# An antibody Fv against a MIP18 family-like domain

The target is a bacterial MIP18 family-like domain-containing protein: MINTETVLKALEDVVDPELGYSVVELGLIYRVKVEGKRVEIDFTLTSFGCPLADLLTADIEAAVRSLHPAAEPVTTLVWDPPWGPERMNEEARLDLGYPV

The starting antibody Fv: VH: QVQLVQSGAEVKKPGSSVKVSCKASGGSIRKYKTHWVRQAPGQGLEWMGGILPIFGFADYNQRFKGRVTITADESTSTAYMELSSLRSEDTAVYYCARFEIRRRGPDSRDYWGQGTLVTVSS VL: DIVMTQTPLSLSVTPGQPASISCRSSQSVEFSPGNNRLHWYLQKPGQSPQLLIYFASNRASGVPDRFSGSGSGTDFTLKISRVEAEDVGVYYCMQILYLPFTFGQGTKLEIK

Here is the predicted structure of the unmutated complex.
Amino acid sequence: MINTETVLKALEDVVDPELGYSVVELGLIYRVKVEGKRVEIDFTLTSFGCPLADLLTADIEAAVRSLHPAAEPVTTLVWDPPWGPERMNEEARLDLGYPV
Amino acid sequence: QVQLVQSGAEVKKPGSSVKVSCKASGGSIRKYKTHWVRQAPGQGLEWMGGILPIFGFADYNQRFKGRVTITADESTSTAYMELSSLRSEDTAVYYCARFEIRRRGPDSRDYWGQGTLVTVSS
Amino acid sequence: DIVMTQTPLSLSVTPGQPASISCRSSQSVEFSPGNNRLHWYLQKPGQSPQLLIYFASNRASGVPDRFSGSGSGTDFTLKISRVEAEDVGVYYCMQILYLPFTFGQGTKLEIK
């Protein structure tokens, strides 16, 4: 079953290999929109010019496809609003040294 | 295994600046926050600030606002702390440190540089 | 700033005897139940600090089991069950929940 909740749960397995936290924990997922089998995902990176854009795109799309073989992920890298550490979940912030 | 190696001791006059380096050997600095902690003679430890290069910015103890600048150069795996407008009270050993302490994970450890003595005297 | 208060500020211990160091924070350093953002460090003479206990009660890698930490919220204790000569130095607690990170004033342990 594909809905916003199941998509976000699948994205918890998509890990930023440099930081070791999921794209969800890092607050990198800005929008999820599900229309039948079409799954639109807007995501960002912690800084402009990050070399991981292609890797994370591929991993996000793979995670969506794991929910249903006919799923159609559509990913968009966005920069507005700019990412900041306040978007991370609180435990990730503490672990990375940016406490409340 | 990472080792943090700091630049050598310095003697400075009041009103000048000092820039201490911290080179990480055996690993990149890009994905780890480098912290700066100082210790005046016979005194305790004081956190000054830090930088996580992958985020591209530093944070600071407001006590040092306006006098401390923390930067990193990923190409040389080196972090820097610059303290300006030096006073005699800034005489201290300055440490860089990397805290790899997480609630999740099999091990937690930290790494500290050997310390850099900065002496401010006229 | 969060004030970390250690007691005693110094102690002299006969080898083989226990030692206990208290650390009190001016505000709770418990982020969530059981998640106390409080570390203990030992600075041996002439050395950089080294981590002993993280998150109040977990021994760091390579730290002997005679070291233990306990407490929660605002009150924390470091215990050494049998002090050895190599334990000489200054012990610090550190809170890492609020910026700026702050240390206690230190407890100097000496062998009697």

All structures and binding outcomes here are computed predictions, and none comes from an assay. Numbering is sequential along each chain, without an antibody scheme.

At the start, the heavy chain covers target Glu18, Leu19 and a largely hydrophobic patch including Trp83, Pro85, Met88 and Tyr98. The light chain meets the target's acidic helix (Glu90, Glu91, Leu94, Asp95) and its tail (Pro99, Val100). Each candidate is compared with the working design, the best so far.

## The heavy-chain loops

Does the heavy-chain G105Y candidate lose or gain affinity relative to the start?

Prediction: Neither, so the start remains the working design. Gly105, in CDR-H3, has no steady target contact, and tyrosine only grazes target Leu19 and Gly20. Heavy-chain Ile54 adds a backbone hydrogen bond to target Thr46, without evident benefit.

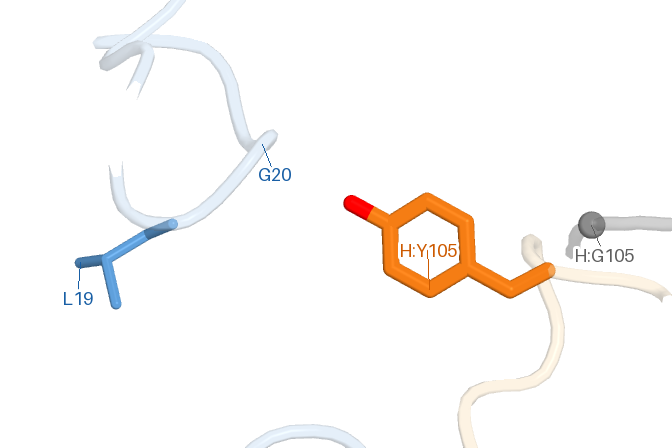
Heavy-chain G105Y, with the old residue in gray, the new in orange, and target Leu19 and Gly20 in blue. The close-ups each come from a single predicted structure, whose polar contacts are dashed; a bond that most other predictions lack is treated as absent in the text.

Which way does affinity move with heavy-chain K31R + F57M?

Prediction: It stays about level, and neither replacement is kept. In CDR-H1, Arg31 lies against target Glu18 as lysine does, adding a hydrogen bond to its backbone. In CDR-H2, Met57 retains phenylalanine's contacts with target Pro85 and Tyr98 and adds a backbone hydrogen bond to the latter. Both preserve side-chain character, which may explain the tie.

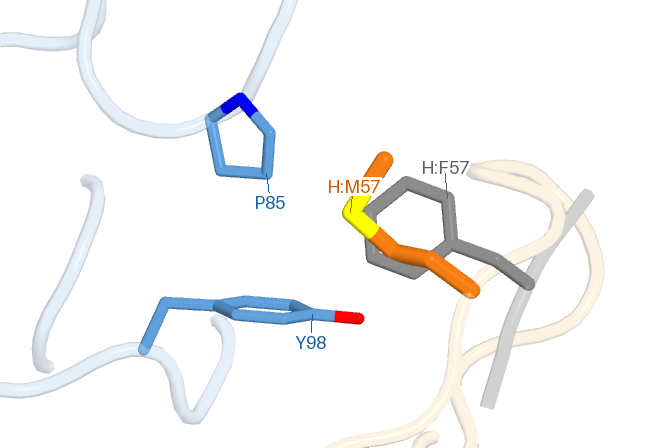
Heavy-chain F57M with target Pro85 and Tyr98.

If heavy-chain K33W + R102W were the only difference from the working design, would binding remain the same?

Prediction: No, it would fall sharply, and the pair is dropped. Lys33 rests on target Gly97 and Tyr98 and hydrogen-bonds to the Gly97 backbone. Arg102 contacts target Asp95 and bonds to the Leu19 backbone. The candidate cannot be placed reliably, so its contacts are unknown. Bulky, uncharged rings may fit poorly here, but neither can be blamed alone.

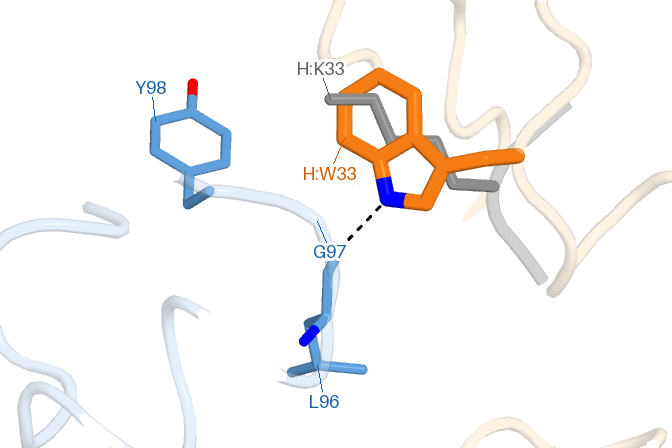
Heavy-chain K33W with target Leu96, Gly97 and Tyr98.

What is the net effect of heavy-chain R103H on binding?

Prediction: Essentially none, so arginine stays. Arg103 only brushes target Glu91 and Asp95, whereas histidine hydrogen-bonds to Glu91 and makes a backbone hydrogen bond with Asp95. Such bonds replace bonds to water, which may leave little net benefit.

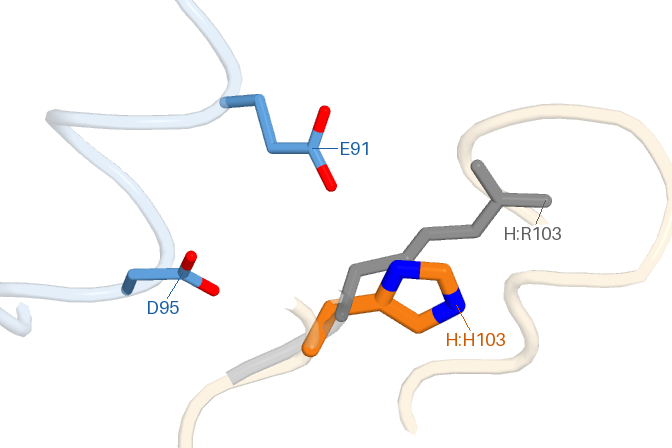
Heavy-chain R103H with target Glu91 and Asp95.

## The acidic helix and the tail

Is heavy-chain G105Y + light-chain R37Y a gain-of-affinity change?

Prediction: Yes, modelled affinity improves, and this becomes the working design. Light-chain Tyr37 gives up arginine's salt bridges to target Glu91 and Asp95 but stays against Leu94. Heavy-chain Tyr105 bonds to the backbone of target Gly20. Heavy-chain Arg104 now pairs with Glu91, and both it and Arg103 form backbone hydrogen bonds with Asp95, while Arg102 loses its bond to target Leu19.

Because G105Y alone is neutral, R37Y probably drives the gain, perhaps with help from Tyr105. Tyrosine may suit Leu94 while leaving the nearby acids to CDR-H3.

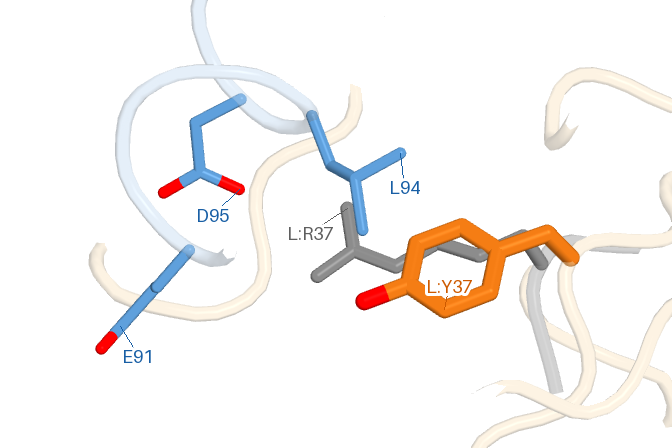
Light-chain R37Y with target Glu91, Leu94 and Asp95.

Compared with the working design, does light-chain F101P improve binding?

Prediction: Yes, computed binding improves, and proline is carried forward. Both residues sit against target Pro99, and heavy-chain Phe57 loses contact with target Tyr98, so the contacts do not explain the gain. The smaller, backbone-restraining proline might favor a suitable CDR-L3 shape.

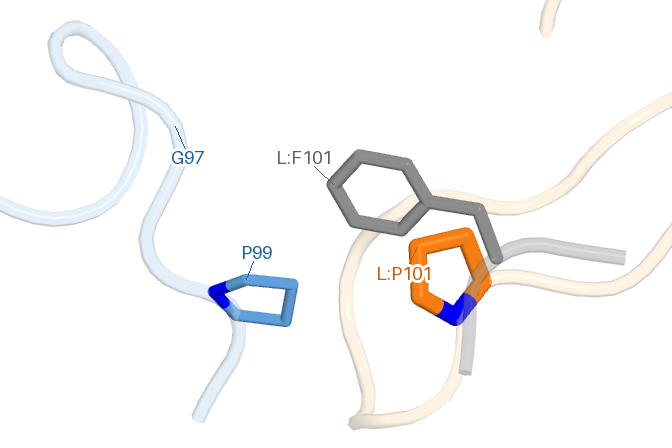
Light-chain F101P with target Gly97 and Pro99.

Does light-chain Y98N + P101Q lose or gain affinity?

Prediction: Neither, and the working design stands. Asn98 only skims the target's tail, where tyrosine leans on Val100, while Gln101 keeps proline's contact with target Pro99. Light-chain Leu97 loses its packing and backbone bond with Val100. New contacts may compensate: light-chain Leu99 reaches Val100, and heavy-chain Leu52 and Phe57 reach target Leu96 and Tyr98, respectively.

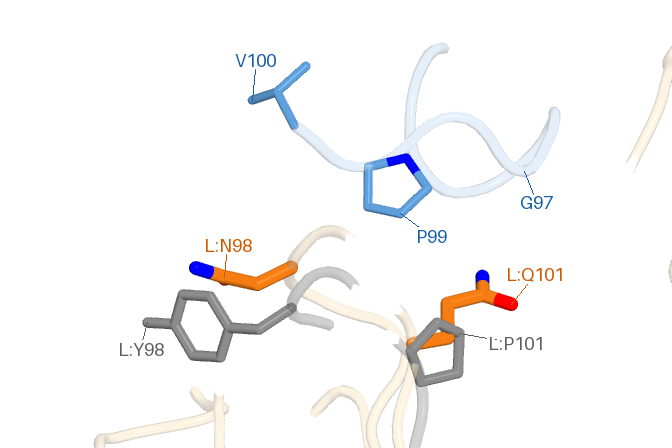
Light-chain Y98N + P101Q with target Gly97, Pro99 and Val100.

## The target's Glu18 loop and tail

In which direction does affinity move with heavy-chain K31T + light-chain L99D?

Prediction: Upward, and both replacements join the working design. Heavy-chain Thr31 touches target Glu18 and Leu19, where lysine meets only Glu18. Nearby, heavy-chain Arg30 gains packing against Glu18 and Ile54 gains backbone hydrogen bonds to target Thr46 and Ser47, though heavy-chain Phe55 leaves Leu19. Light-chain Asp99 loses leucine's contact with target Pro99 but keeps the backbone-to-backbone bond with Val100. Compact threonine may let the loops settle closer, but the credit cannot be divided.

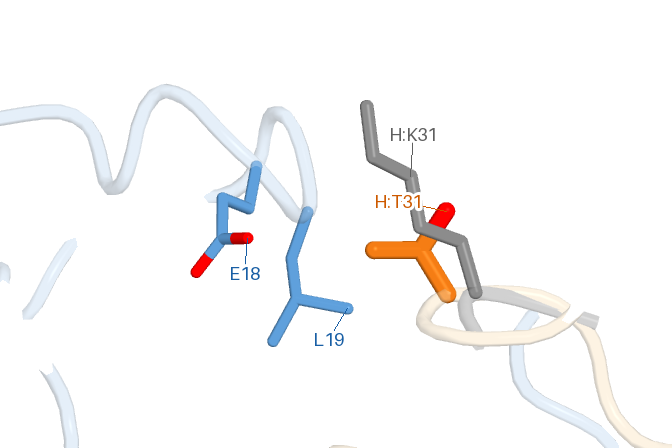
Heavy-chain K31T with target Glu18 and Leu19.

With heavy-chain T31F as the only difference, would binding remain the same?

Prediction: No, it would decrease, so threonine stays. Phenylalanine keeps the contact with target Glu18 but not Leu19, and heavy-chain Arg30 loses its packing against Glu18. A rigid ring may fit this spot poorly and disturb its neighbor.

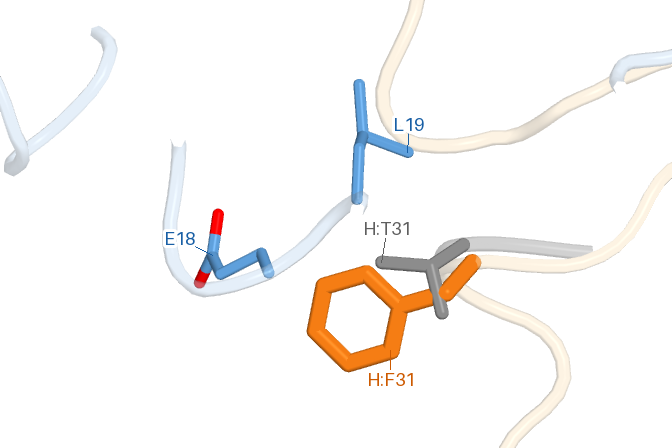
Heavy-chain T31F with target Glu18 and Leu19.

What net effect does heavy-chain T31A + light-chain Y98R have on binding?

Prediction: No appreciable effect, and neither is adopted. Heavy-chain Ala31 scarcely reaches target Glu18 and Leu19, which threonine contacts. Light-chain Arg98 lies against target Val100 like tyrosine and adds a bond to its backbone. Light-chain Asp99 gains contact with target Pro99, while heavy-chain Arg104 loses its salt bridge to target Glu91. These changes may cancel.

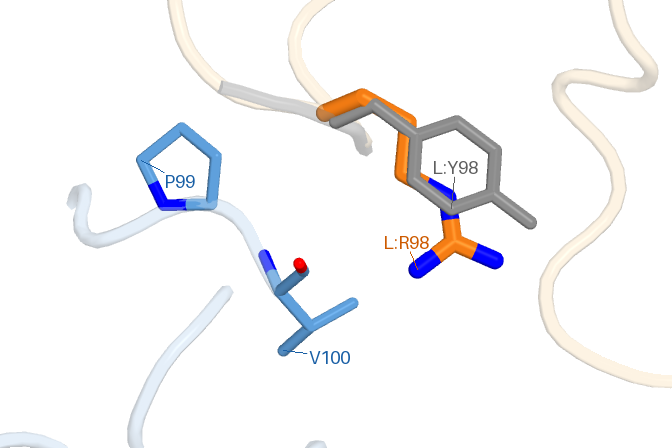
Light-chain Y98R with target Pro99 and Val100.

Is heavy-chain D59L a gain-of-affinity replacement?

Prediction: No, it reduces expected affinity and is discarded. Asp59, in CDR-H2, hardly meets target Tyr98. Leucine packs against that ring, but heavy-chain Ile54 loses its backbone bond to target Thr46. The added hydrophobic contact may come at the cost of shifting the loop.

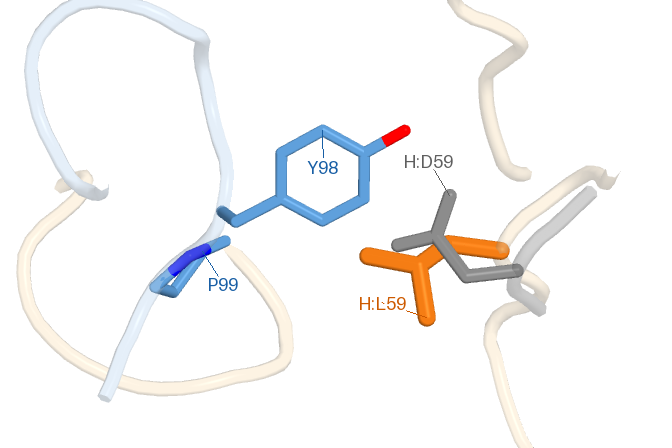
Heavy-chain D59L with target Tyr98 and Pro99.

## CDR-H3 and the surrounding loops

Does heavy-chain I101T + light-chain D99S bind better than the working design?

Prediction: No, modelled binding declines, and the pair is set aside. Heavy-chain Ile101 only grazes target Asp95, whereas threonine bonds to its backbone and touches Gly97. Light-chain Ser99 keeps aspartate's backbone bond with target Val100. Heavy-chain Arg103 loses contact with target Glu91, but the contacts neither clearly explain the decline nor single out a replacement.

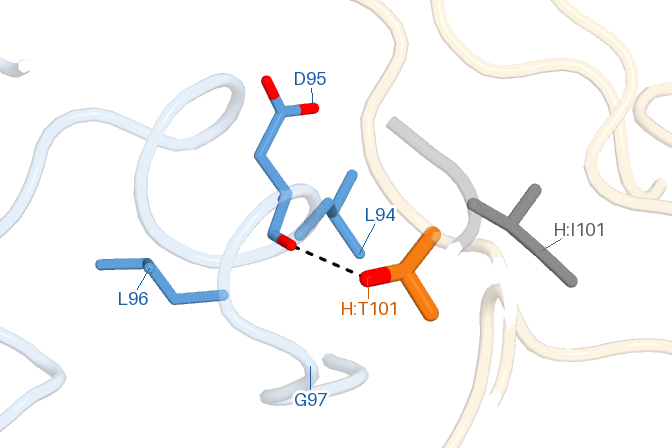
Heavy-chain I101T with target Leu94, Asp95, Leu96 and Gly97.

Is affinity lost or gained with heavy-chain R104F + light-chain Y98I?

Prediction: It is lost, and the working design is unchanged. Heavy-chain Arg104 rests on target Tyr21, forms salt bridges with Glu25 and Glu91, and has a backbone bond to Asp95. Phenylalanine holds no steady contact. Light-chain Ile98 also loosens tyrosine's contact with target Val100. Removing a positive charge between two acids is a plausible cause, though it is not tested alone.

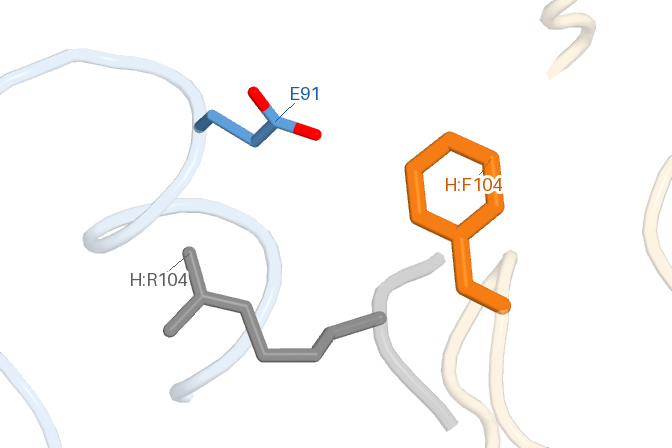
Heavy-chain R104F with target Glu91, the old binder overlaid on the new pose.

Where does affinity go with heavy-chain R102L?

Prediction: Downward, so arginine is retained. Leucine still contacts target Asp95, but heavy-chain Arg103 and Arg104 lose their backbone bonds to it, and heavy-chain Ile54 loses its bond to target Thr46. Arg103 gains a salt bridge with target Glu91, apparently too little to compensate. Arg102 may help position CDR-H3 along the acidic helix.

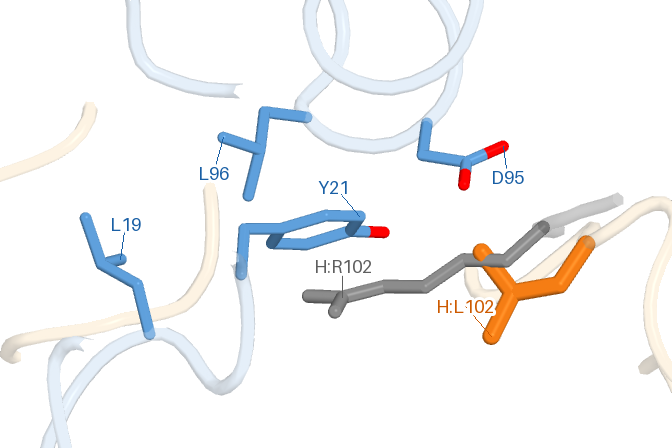
Heavy-chain R102L with target Leu19, Tyr21, Asp95 and Leu96.

Would binding stay the same with heavy-chain R30W + Y105T?

Prediction: No, it would weaken, and neither is kept. Trp30 offers target Glu18 a hydrogen bond in place of arginine's salt bridge and packing. Thr105 loses tyrosine's faint contact with target Gly20, whose backbone now bonds to heavy-chain Arg104. The lost charge pair may matter, but the two replacements are not separated.

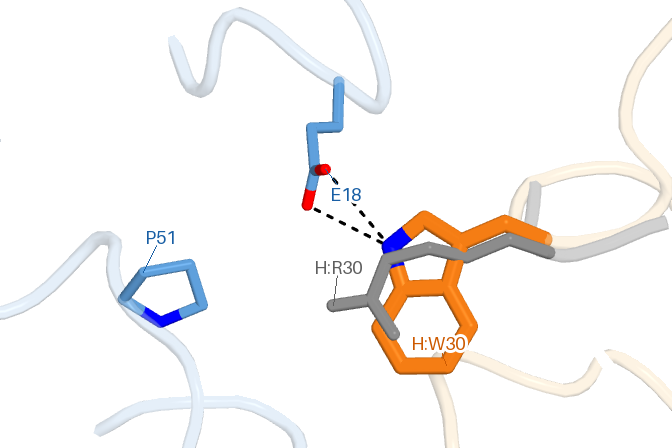
Heavy-chain R30W with target Glu18 and Pro51.

## The whole interface

The best design carries heavy-chain K31T + G105Y and light-chain R37Y + L99D + F101P. It is predicted to bind far better than the start, with a confidently modelled interface.

Its sequence: VH: QVQLVQSGAEVKKPGSSVKVSCKASGGSIRTYKTHWVRQAPGQGLEWMGGILPIFGFADYNQRFKGRVTITADESTSTAYMELSSLRSEDTAVYYCARFEIRRRYPDSRDYWGQGTLVTVSS VL: DIVMTQTPLSLSVTPGQPASISCRSSQSVEFSPGNNYLHWYLQKPGQSPQLLIYFASNRASGVPDRFSGSGSGTDFTLKISRVEAEDVGVYYCMQILYDPPTFGQGTKLEIK

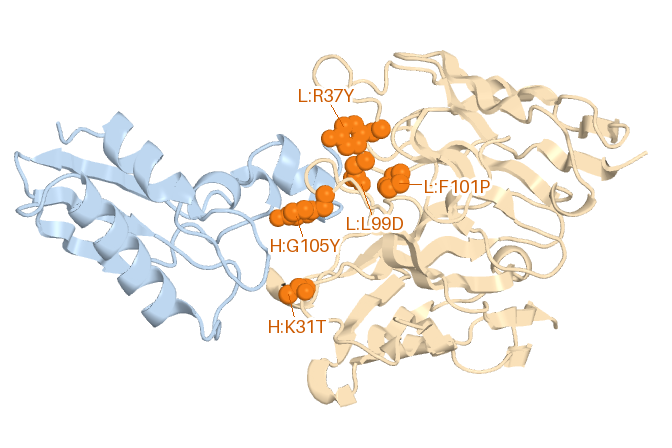
The final complex, with the target in pale blue, the binder in pale orange, and side chains that differ from the start as orange spheres.

The predictions favor arginines at heavy-chain 30, facing target Glu18, and at heavy-chain 102 and 104, among target Glu25, Glu91 and Asp95. Heavy-chain Lys33 bonds to the target backbone, while hydrophobic heavy-chain Leu52, Ile54 and Phe55, never varied here, cover the neighboring surface. Compact threonine suits heavy-chain 31.

On the light chain, they favor Tyr37 against target Leu94, proline over phenylalanine at 101, and a CDR-L3 whose residues 97 and 99 bond to target Val100 through the backbone.

They disfavor phenylalanine at heavy-chain 31, leucine at heavy-chain 59, and candidates that trade the positive charges at heavy-chain 30, 33, 102 or 104 for hydrophobic groups, although only 102 is tested alone. An extra local contact is no assurance of better predicted binding, especially when backbone hydrogen bonds are lost elsewhere.